Target, acyl-coenzyme A thioesterase THEM4 from Carboxydothermus: MNEEEKSPNYCFACGKDNPYGLKLEFSYINDEAVAEFTARPEHQGYNGVMHGGLIATLLDEAMAQWLSFNGVRAVTAEMSIKFKKPVPIGVPLTVKGKMIYKKRKIYEMEGYVFGPEEQILAFAVAKFWQTEGEK

Starting antibody Fv, numbered sequentially along each chain: VH: EVQLVESGGDLVKPGGSLKLSCAASGFSISKFSSSWVRQTPDKRLEWVATIKKSGSKTYYPDSVKGRFTISRDNAKNTLYLQMSSLKSEDSAMYYCARRYGYYFQQLKYWGQGTLVTVSA VL: DIVMTQSPSSLTVTAGEKVTMSCTSSQSLYDKKLDDDVLTWYQQKPGQPPKVLIYWASERLSGVPDRFTGSGSGTDFTLTISSVQAEDLAVYYCQNQVNNQRTFGGGTKLELK

Folding the sequences together gives this model.
């Protein structure tokens, strides 16, 4: 992928042009991919609680964004998620992704959803496979 | 792959000094907290030092505080343990270890150790 | 320093039996941000460095057999092996990781007859 190619503007997680997307905006701070997010009522699963599949999307995107900031193109190969506490609708969240280690073309990643005062609401460990076209 | 290789263990007399090294590969030591843990001949595990990823915060148990100093050289990707005023109870296999991830505190990655013997 | 106390110091059992060992700490291991107890169980086989089994008191590390169960909270923790296998011969250690400390318990040696 060359630098002139736009990021997927229709990406559900980070795409700015997807009218139904989450529109996550990540920054790279202290070797972490970081985004703020507040879930809206249309993101709920059970009343007042964010859908578990959408929580997984936050985690996956955070880890993928770390790889993107570091010039690595990769796809998610597997993810193990723990839902520690309900993620309430309307509550400011911080979503973070970071690398645990790299071996050849495999990156092991960690991701987190934090509530107020840095309480961990959900976390994941995932393996990403680096695809062709690094840099 | 994360690898840790300790070196510098030796036979020293009580009151002596020794500096241990831990060469790291597969990650940058500036990105993770790292620790030294020793195993005494009776098989007890004893934590002896931690350095936070910033490099400026270090922690020690009371048994070695003031005598041991953990440090690192980011350019060489190497962790150190400076030991002074050594006592016979400091005799142990010394391991360096790294936590599993940034937010996972458990020590997942260990070296094979370097032996320190303090004997008259 | 937080003191970790394990009991018993050793166990001798027959393969297939249930094993329970305990770990107590001199102060609570609860972490408010994690909403969990920062306690790790390690297994160390002869000639090897320690290997993580359980983190945050009850979370099994990926690849650890489900016969290993961590439980407890606050200051009292338990590791249970529901049906001991021959390969479980090892010393088991608990470790606290609160207040920037990493102190270990004295270990429980598991022997098979």
């Amino acid at each position: 992928m060359n630098e002139e190619e736009k990021s997927p503007n229709y990406c559900f997680a980070c795409g700015k042009d997807n009218p139904y997307g989450l529109k996550l905006e990540f920054s790279y701070i202290n070797d972490e991919a970081v985004a703020e997010f507040t879930a809206r009522p249309e993101h709920q699963g059970y009343n007042g609680v964010m859908h578990g599949g959408l929580i997984a999307t936050l985690l996956d995107e955070a880890m993928a964004q770390w790889l993107s900031f570091n010039g690595v193109r990769a796809v998610t190969a597997e993810m193990s998620i723990k839902f520690k506490k309900p993620v309430p609708i309307g509550v400011p969240l911080t979503v973070k992704g970071k690398m645990i280690y790299k071996k050849r073309k495999i990156y092991e990643m960690e991701g987190y959803v934090f509530g107020p005062e840095e309480q961990i609401l959900a976390f994941a460990v995932a393996k990403f496979w680096q695809t062709e076209g690094e840099k | 792959e994360v690898q840790l290789v300790e070196s510098g263990g030796d036979l020293v007399k009580p009151g002596g000094s020794l500096k241990l090294s831990c060469a790291a590969s597969g990650f940058s030591i500036s990105k993770f907290s790292s620790s030294w843990v020793r195993q005494t001949p009776d098989k007890r595990l004893e934590w002896v030092a931690t350095i936070k990823k910033s490099g400026s915060k270090t922690y020690y148990p009371d048994s070695v505080k003031g005598r041991f100093t953990i440090s690192r050289d980011n350019a060489k990707n190497t962790l150190y343990l400076q030991m002074s005023s050594l006592k016979s109870e400091d005799s142990a296999m010394y391991y360096c270890a790294r936590r599993y991830g940034y937010y996972f505190q458990q020590l997942k990655y260990w070296g094979q150790g370097t032996l320190v013997t303090v004997s008259a | 320093d937080i003191v970790m106390t394990q009991s018993p110091s050793s166990l001798t059992v027959t393969a297939g039996e249930k094993v329970t060992m305990s770990c107590t700490s001199s102060q609570s291991l609860y972490d408010k941000k994690l909403d969990d107890d920062v306690l790790t169980w390690y297994q160390q086989k002869p000639g090897q460095p320690p290997k993580v089994l359980i983190y945050w008191a009850s979370e099994r590390l990926s690849g650890v057999p489900d016969r290993f169960t961590g439980s407890g909270s606050g200051t009292d923790f338990t590791l249970t092996i529901s049906s001991v296998q021959a390969e479980d011969l090892a010393v088991y250690y608990c470790q606290n990781q609160v207040n920037n400390q990493r102190t270990f318990g004295g270990g429980t040696k598991l022997e098979l007859k």

All structures and binding changes here are computed predictions, not measurements.

## Candidate 1

Does heavy Y102T + light E59N reduce predicted affinity?

Result: No, it raises it, and both mutations join the parent sequence. In CDR-H3, threonine keeps tyrosine's contacts with target K98 and E110 and adds a hydrogen bond to K98. Light N59 trades a salt bridge with target K82 for a hydrogen bond, and light L34 gains a backbone bond to target K84. The new bonds may help, but neither mutation is isolated.

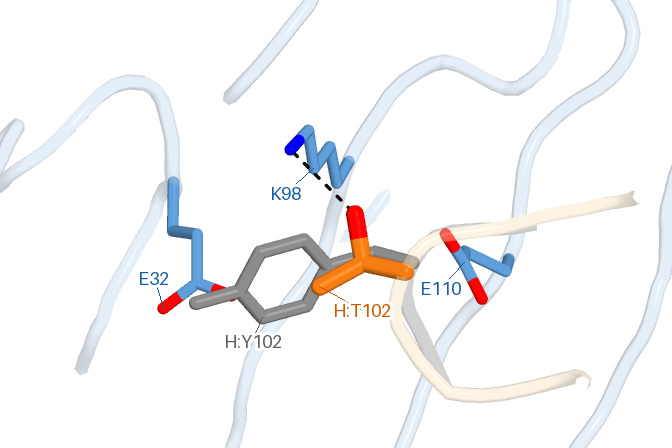
Heavy Y102T, old side chain gray and new orange, with target E32, K98 and E110 in blue. In every panel, a dashed line is a polar contact in that particular model; the text counts only contacts that most of the models share.

## Candidate 2

After heavy Y109M + light Y55I, is the binder predicted to attach better?

Result: No, it attaches less well, so the parent sequence stays. Methionine still rests against target Y101, while light framework position 55 loses its slight contact with target F123. One or both tyrosines may suit these aromatic partners better.

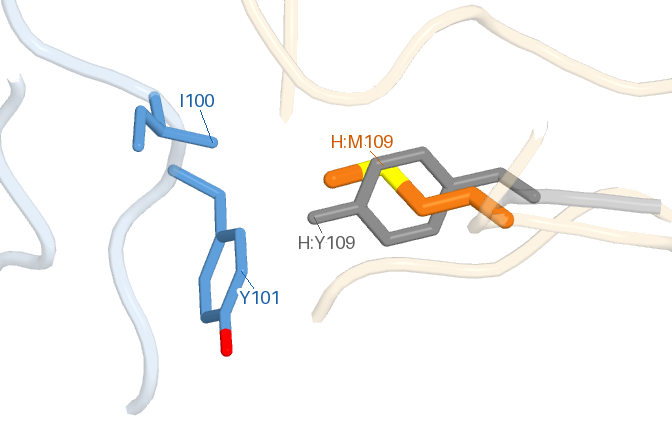
Heavy Y109M with target I100 and Y101.

## Candidate 3

Does light Q101R retain, exceed or fall short of the parent sequence's modelled binding?

Result: It retains it, and is not kept. Neither side chain at this CDR-L3 position steadily contacts the target.

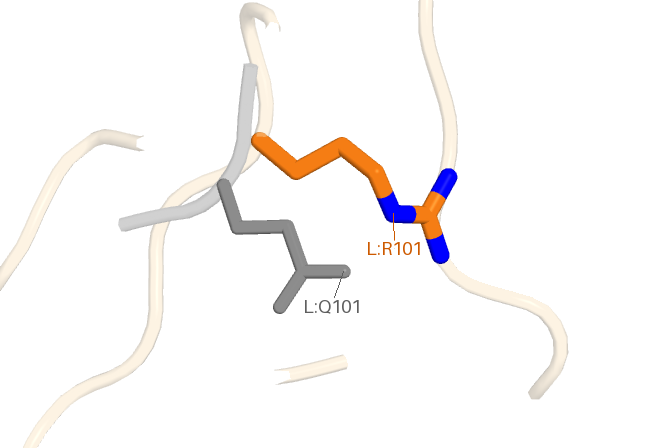
Light Q101R, with no target residue close enough to draw.

## Candidate 4

Does heavy R98K + T102D + Y103F reduce computed affinity?

Result: Yes, it reduces it, and all three are dropped. Heavy K98 loses arginine's hydrogen bond to the target I100 backbone. Aspartate forms a salt bridge with target K98 but sits near the like charge of target E32. Phenylalanine gives up hydrogen bonds to target E32, K96 and E110. Any of these could contribute.

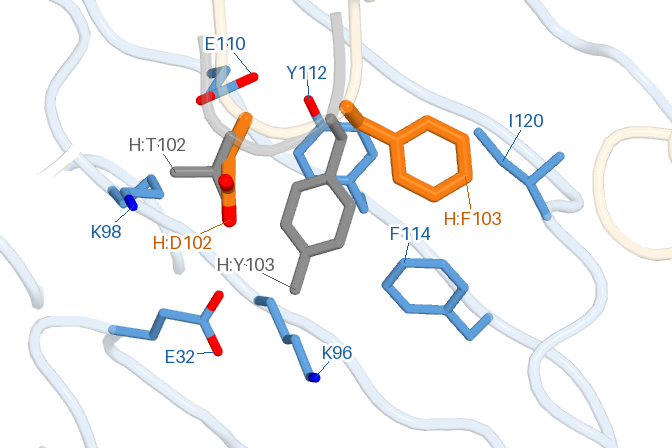
Heavy T102D + Y103F with target E32, K96, K98 and E110.

## Candidate 5

Is the binder expected to attach better after heavy S34T + heavy K53Q + light L34I?

Result: No, about as before, and the parent sequence stands. Heavy position 34 makes no steady contact, and glutamine removes a positive charge near target K98. Light I34 only brushes target K84 and I120, without leucine's backbone bond to K84. Small effects may cancel.

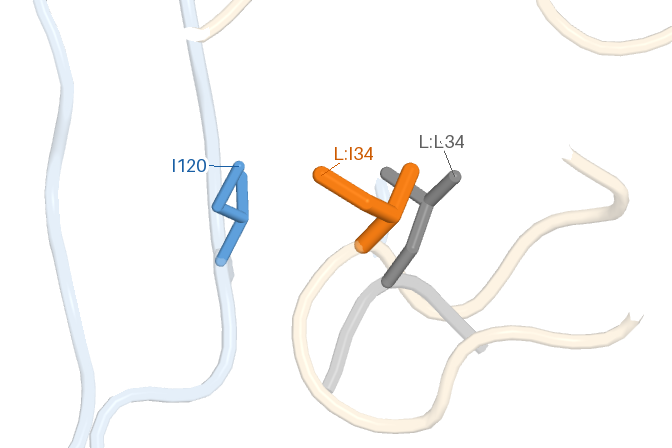
Light L34I with target I120.

## Candidate 6

Does heavy S56D + heavy F104L + light D35V retain, exceed or fall short of the parent sequence's predicted binding?

Result: It exceeds it, and all three are carried forward. In CDR-L1, valine exchanges a salt bridge to target K85 for packing across target K84, K85 and Q119, whose hydrocarbon stretches may suit a nonpolar neighbour. Heavy L104 only grazes target E110, F123 and V125, where phenylalanine packed, while light Y55 now settles against F123. Heavy position 56 stays out of contact. No single mutation can be credited.

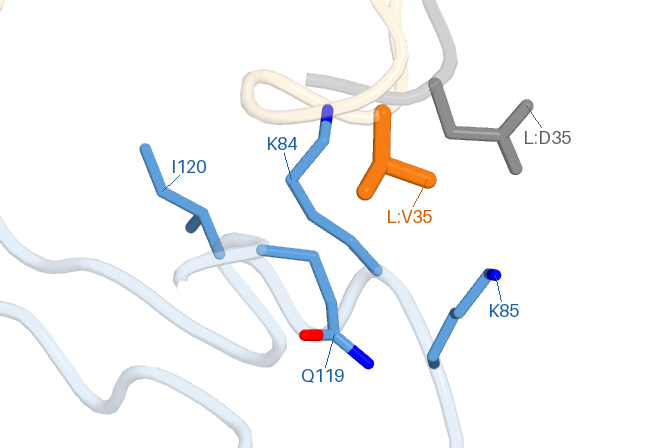
Light D35V with target K84, K85, Q119 and I120.

## Candidate 7

Does heavy Y100F + light L34F reduce modelled affinity?

Result: No, it leaves it about as is, and neither is kept. Without its hydroxyl, heavy position 100 loses a hydrogen bond to target E108, but adds packing with target V125. Light F34 leans on target I120, while light K33 loses its salt bridge to target E118. Added packing may offset the polar losses.

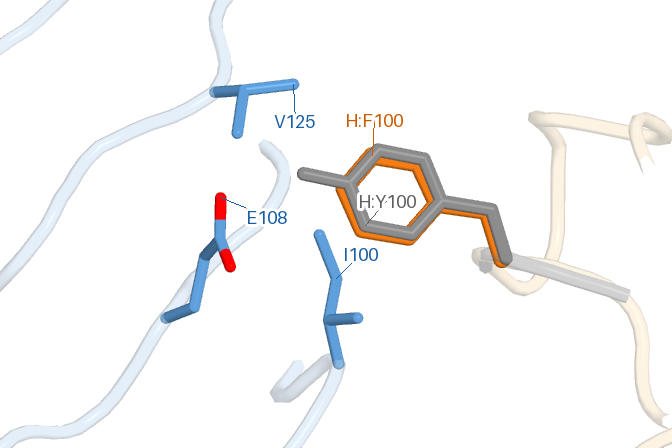
Heavy Y100F with target I100, E108 and V125.

## Candidate 8

After heavy Y103I, would you expect better attachment?

Result: No, it is predicted to attach less well, and is dropped. Isoleucine still lies against target Y112 and F114 and also meets target I120, but the hydrogen bonds to target E32, K96 and E110 disappear. Hydrophobic contact alone seems insufficient here.

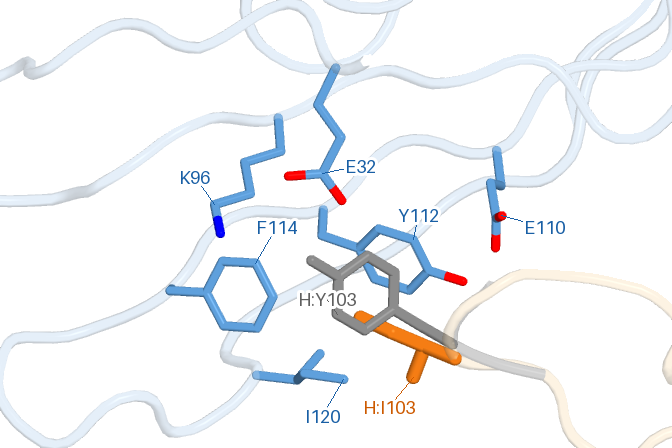
Heavy Y103I with target E32, K96, Y112, F114 and I120.

## Candidate 9

Does heavy Y103F retain, exceed or fall short of the parent sequence's computed binding?

Result: It falls short, so tyrosine stays. The ring still meets target Y112 and F114, yet the same hydrogen bonds vanish, and heavy T102 stops packing against target K98. Since only the hydroxyl is removed, its bonds to target E32 and K96 probably matter.

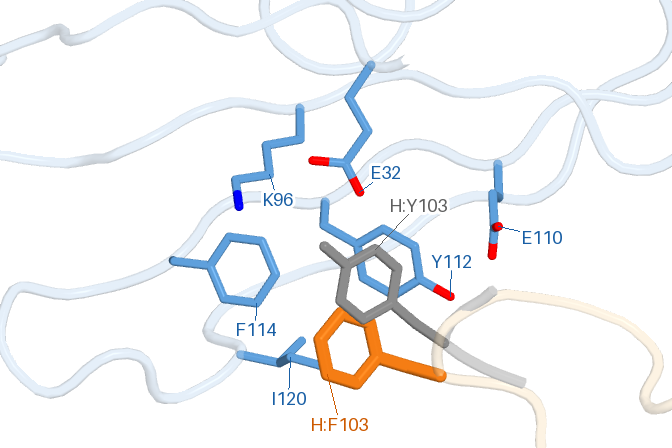
Heavy Y103F with target E32, K96, Y112, F114 and I120.

## Candidate 10

Does heavy G101V + light V35I reduce predicted affinity?

Result: Yes, greatly, and both are discarded. Previously, glycine skimmed target I100 and E110, and light V35 rested against target K84, K85 and Q119. The variant cannot be placed reliably on the target, so contacts cannot explain the loss. CDR-H3 may need glycine's small size or flexibility, though isoleucine could also be responsible.

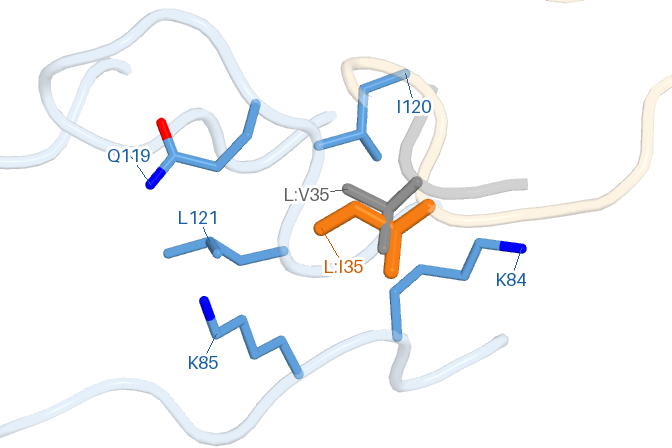
Light V35I with target K84, K85, Q119, I120 and L121.

## Candidate 11

Is the binder predicted to attach better after light K32L?

Result: No, about as before, so lysine stays. Both side chains only graze target Q119, suggesting that charge matters little here.

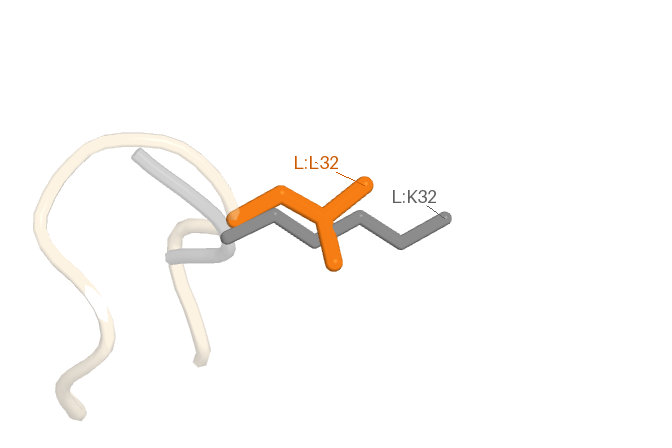
Light K32L, with no target residue close enough to draw.

## Candidate 12

Does light L34I alone retain, exceed or fall short of the parent sequence's modelled binding?

Result: It exceeds it, and joins the parent sequence. Leucine and isoleucine both make marginal contact with target K84 and I120, leaving the gain unexplained. Candidate 5 included this mutation without benefit, but with other mutations and an earlier parent sequence.

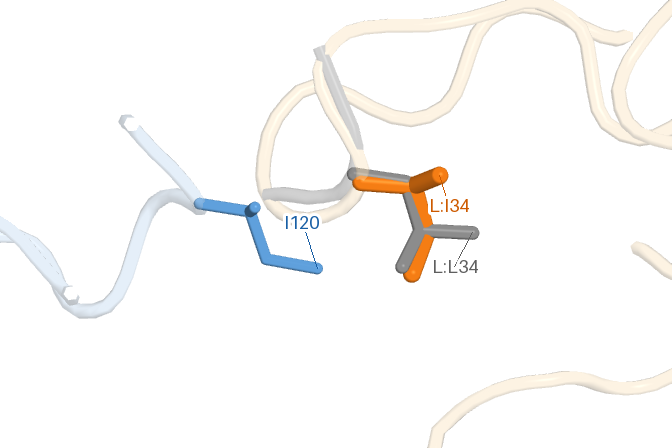
Light L34I with target I120.

## Candidate 13

Does heavy R99P + light A57V + light R102A reduce computed affinity?

Result: No, it is about unchanged, and none is kept. These positions have no steady target contact before or after. Heavy Y100 gains packing with target V125, and heavy Y103 loses its backbone bond to target E110, hinting that this bond matters less than those of its hydroxyl.

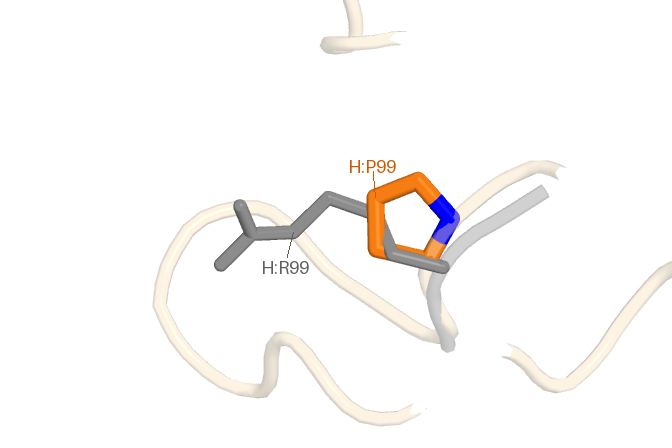
Heavy R99P, with no target residue close enough to draw.

## Candidate 14

After heavy Y100W + Y103N, is attachment predicted to improve?

Result: No, it weakens, and both tyrosines stay. Tryptophan keeps contact with target I100 but loses target E108. Asparagine retains only packing against target Y112, perhaps being too short to reach tyrosine's polar partners. Either mutation could account for the decline.

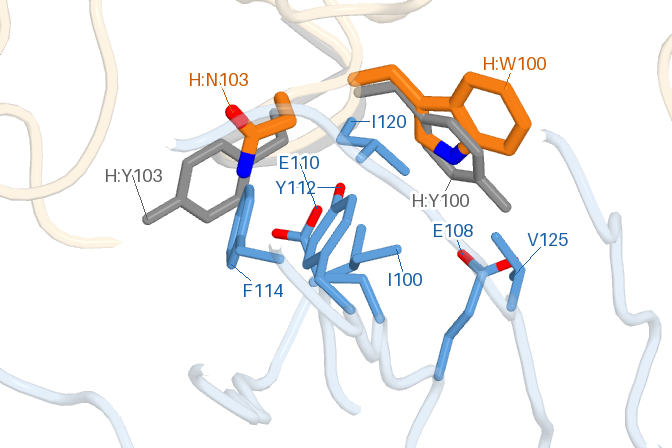
Heavy Y100W + Y103N with target I100, E108, Y112 and F114.

## Candidate 15

Does heavy K108G retain, exceed or fall short of the parent sequence's predicted binding?

Result: It retains it, and is not adopted. Neither residue at this CDR-H3 position engages the target. Heavy Y100 and light D36 lose packing with target E108 and K84 respectively, at no evident cost.

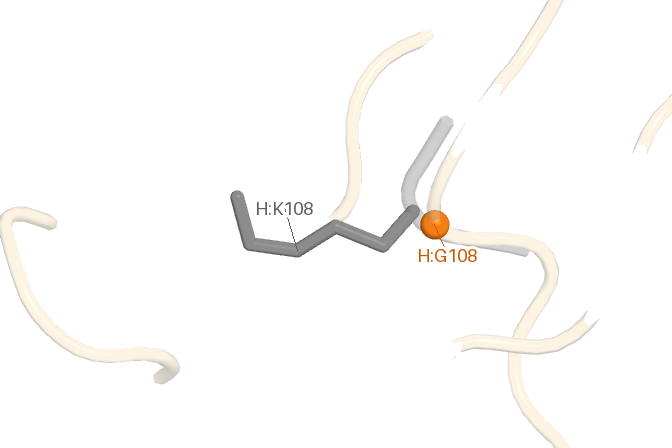
Heavy K108G, with no target residue close enough to draw.

## Candidate 16

Is the binder expected to attach better after heavy G55S + light A57V?

Result: No, about as before, and neither is kept. These CDR-H2 and CDR-L2 positions make no steady target contact. Light D36 again loses packing with target K84, apparently harmlessly.

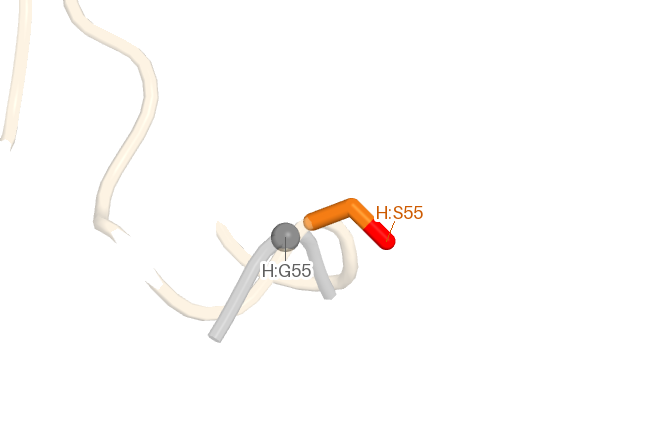
Heavy G55S, with no target residue close enough to draw.

## What does this target want?

The best design is candidate 12, predicted to bind far better than the start. It carries heavy S56D + Y102T + F104L and light L34I + D35V + E59N.

Final sequence: VH: EVQLVESGGDLVKPGGSLKLSCAASGFSISKFSSSWVRQTPDKRLEWVATIKKSGDKTYYPDSVKGRFTISRDNAKNTLYLQMSSLKSEDSAMYYCARRYGTYLQQLKYWGQGTLVTVSA VL: DIVMTQSPSSLTVTAGEKVTMSCTSSQSLYDKKIVDDVLTWYQQKPGQPPKVLIYWASNRLSGVPDRFTGSGSGTDFTLTISSVQAEDLAVYYCQNQVNNQRTFGGGTKLELK

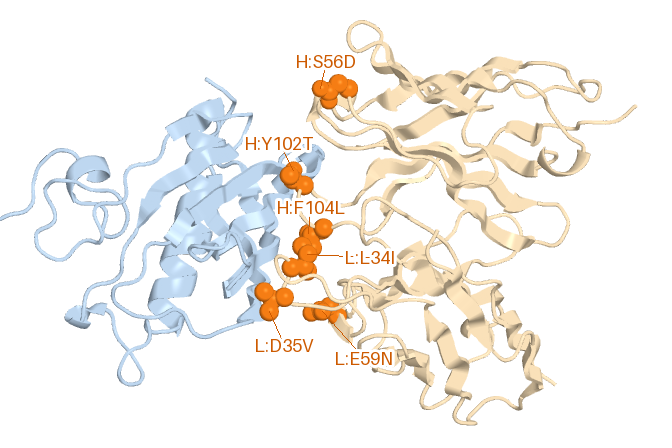
The final complex, with the target pale blue, the binder pale orange and side chains that differ from the start as orange spheres.

The predictions favor a CDR-H3 that combines packing with hydrogen bonds across the target's strands. The clearest preference is tyrosine at heavy 103, its ring against target Y112 and F114 and its hydroxyl bonded to target E32 and K96. The favored design also has a small, neutral threonine at heavy 102 bonding to target K98 and E110, heavy R98 reaching the target I100 backbone, and an aromatic ring at heavy 100 beside target I100. More rings complete the packing: heavy Y109 on target Y101, and light Y55 and W56 on target F123.

Along the target's loops, the predictions favor isoleucine at light 34 and valine at light 35, flanked by salt bridges from light K33 to target E118 and light D36 to target K84. Of the retained mutations, only light L34I is tested alone.

The predictions argue against replacing heavy Y103, removing heavy Y109 and light Y55 together, and especially combining heavy G101V + light V35I. Candidates that change only positions without target contact bring no predicted gain.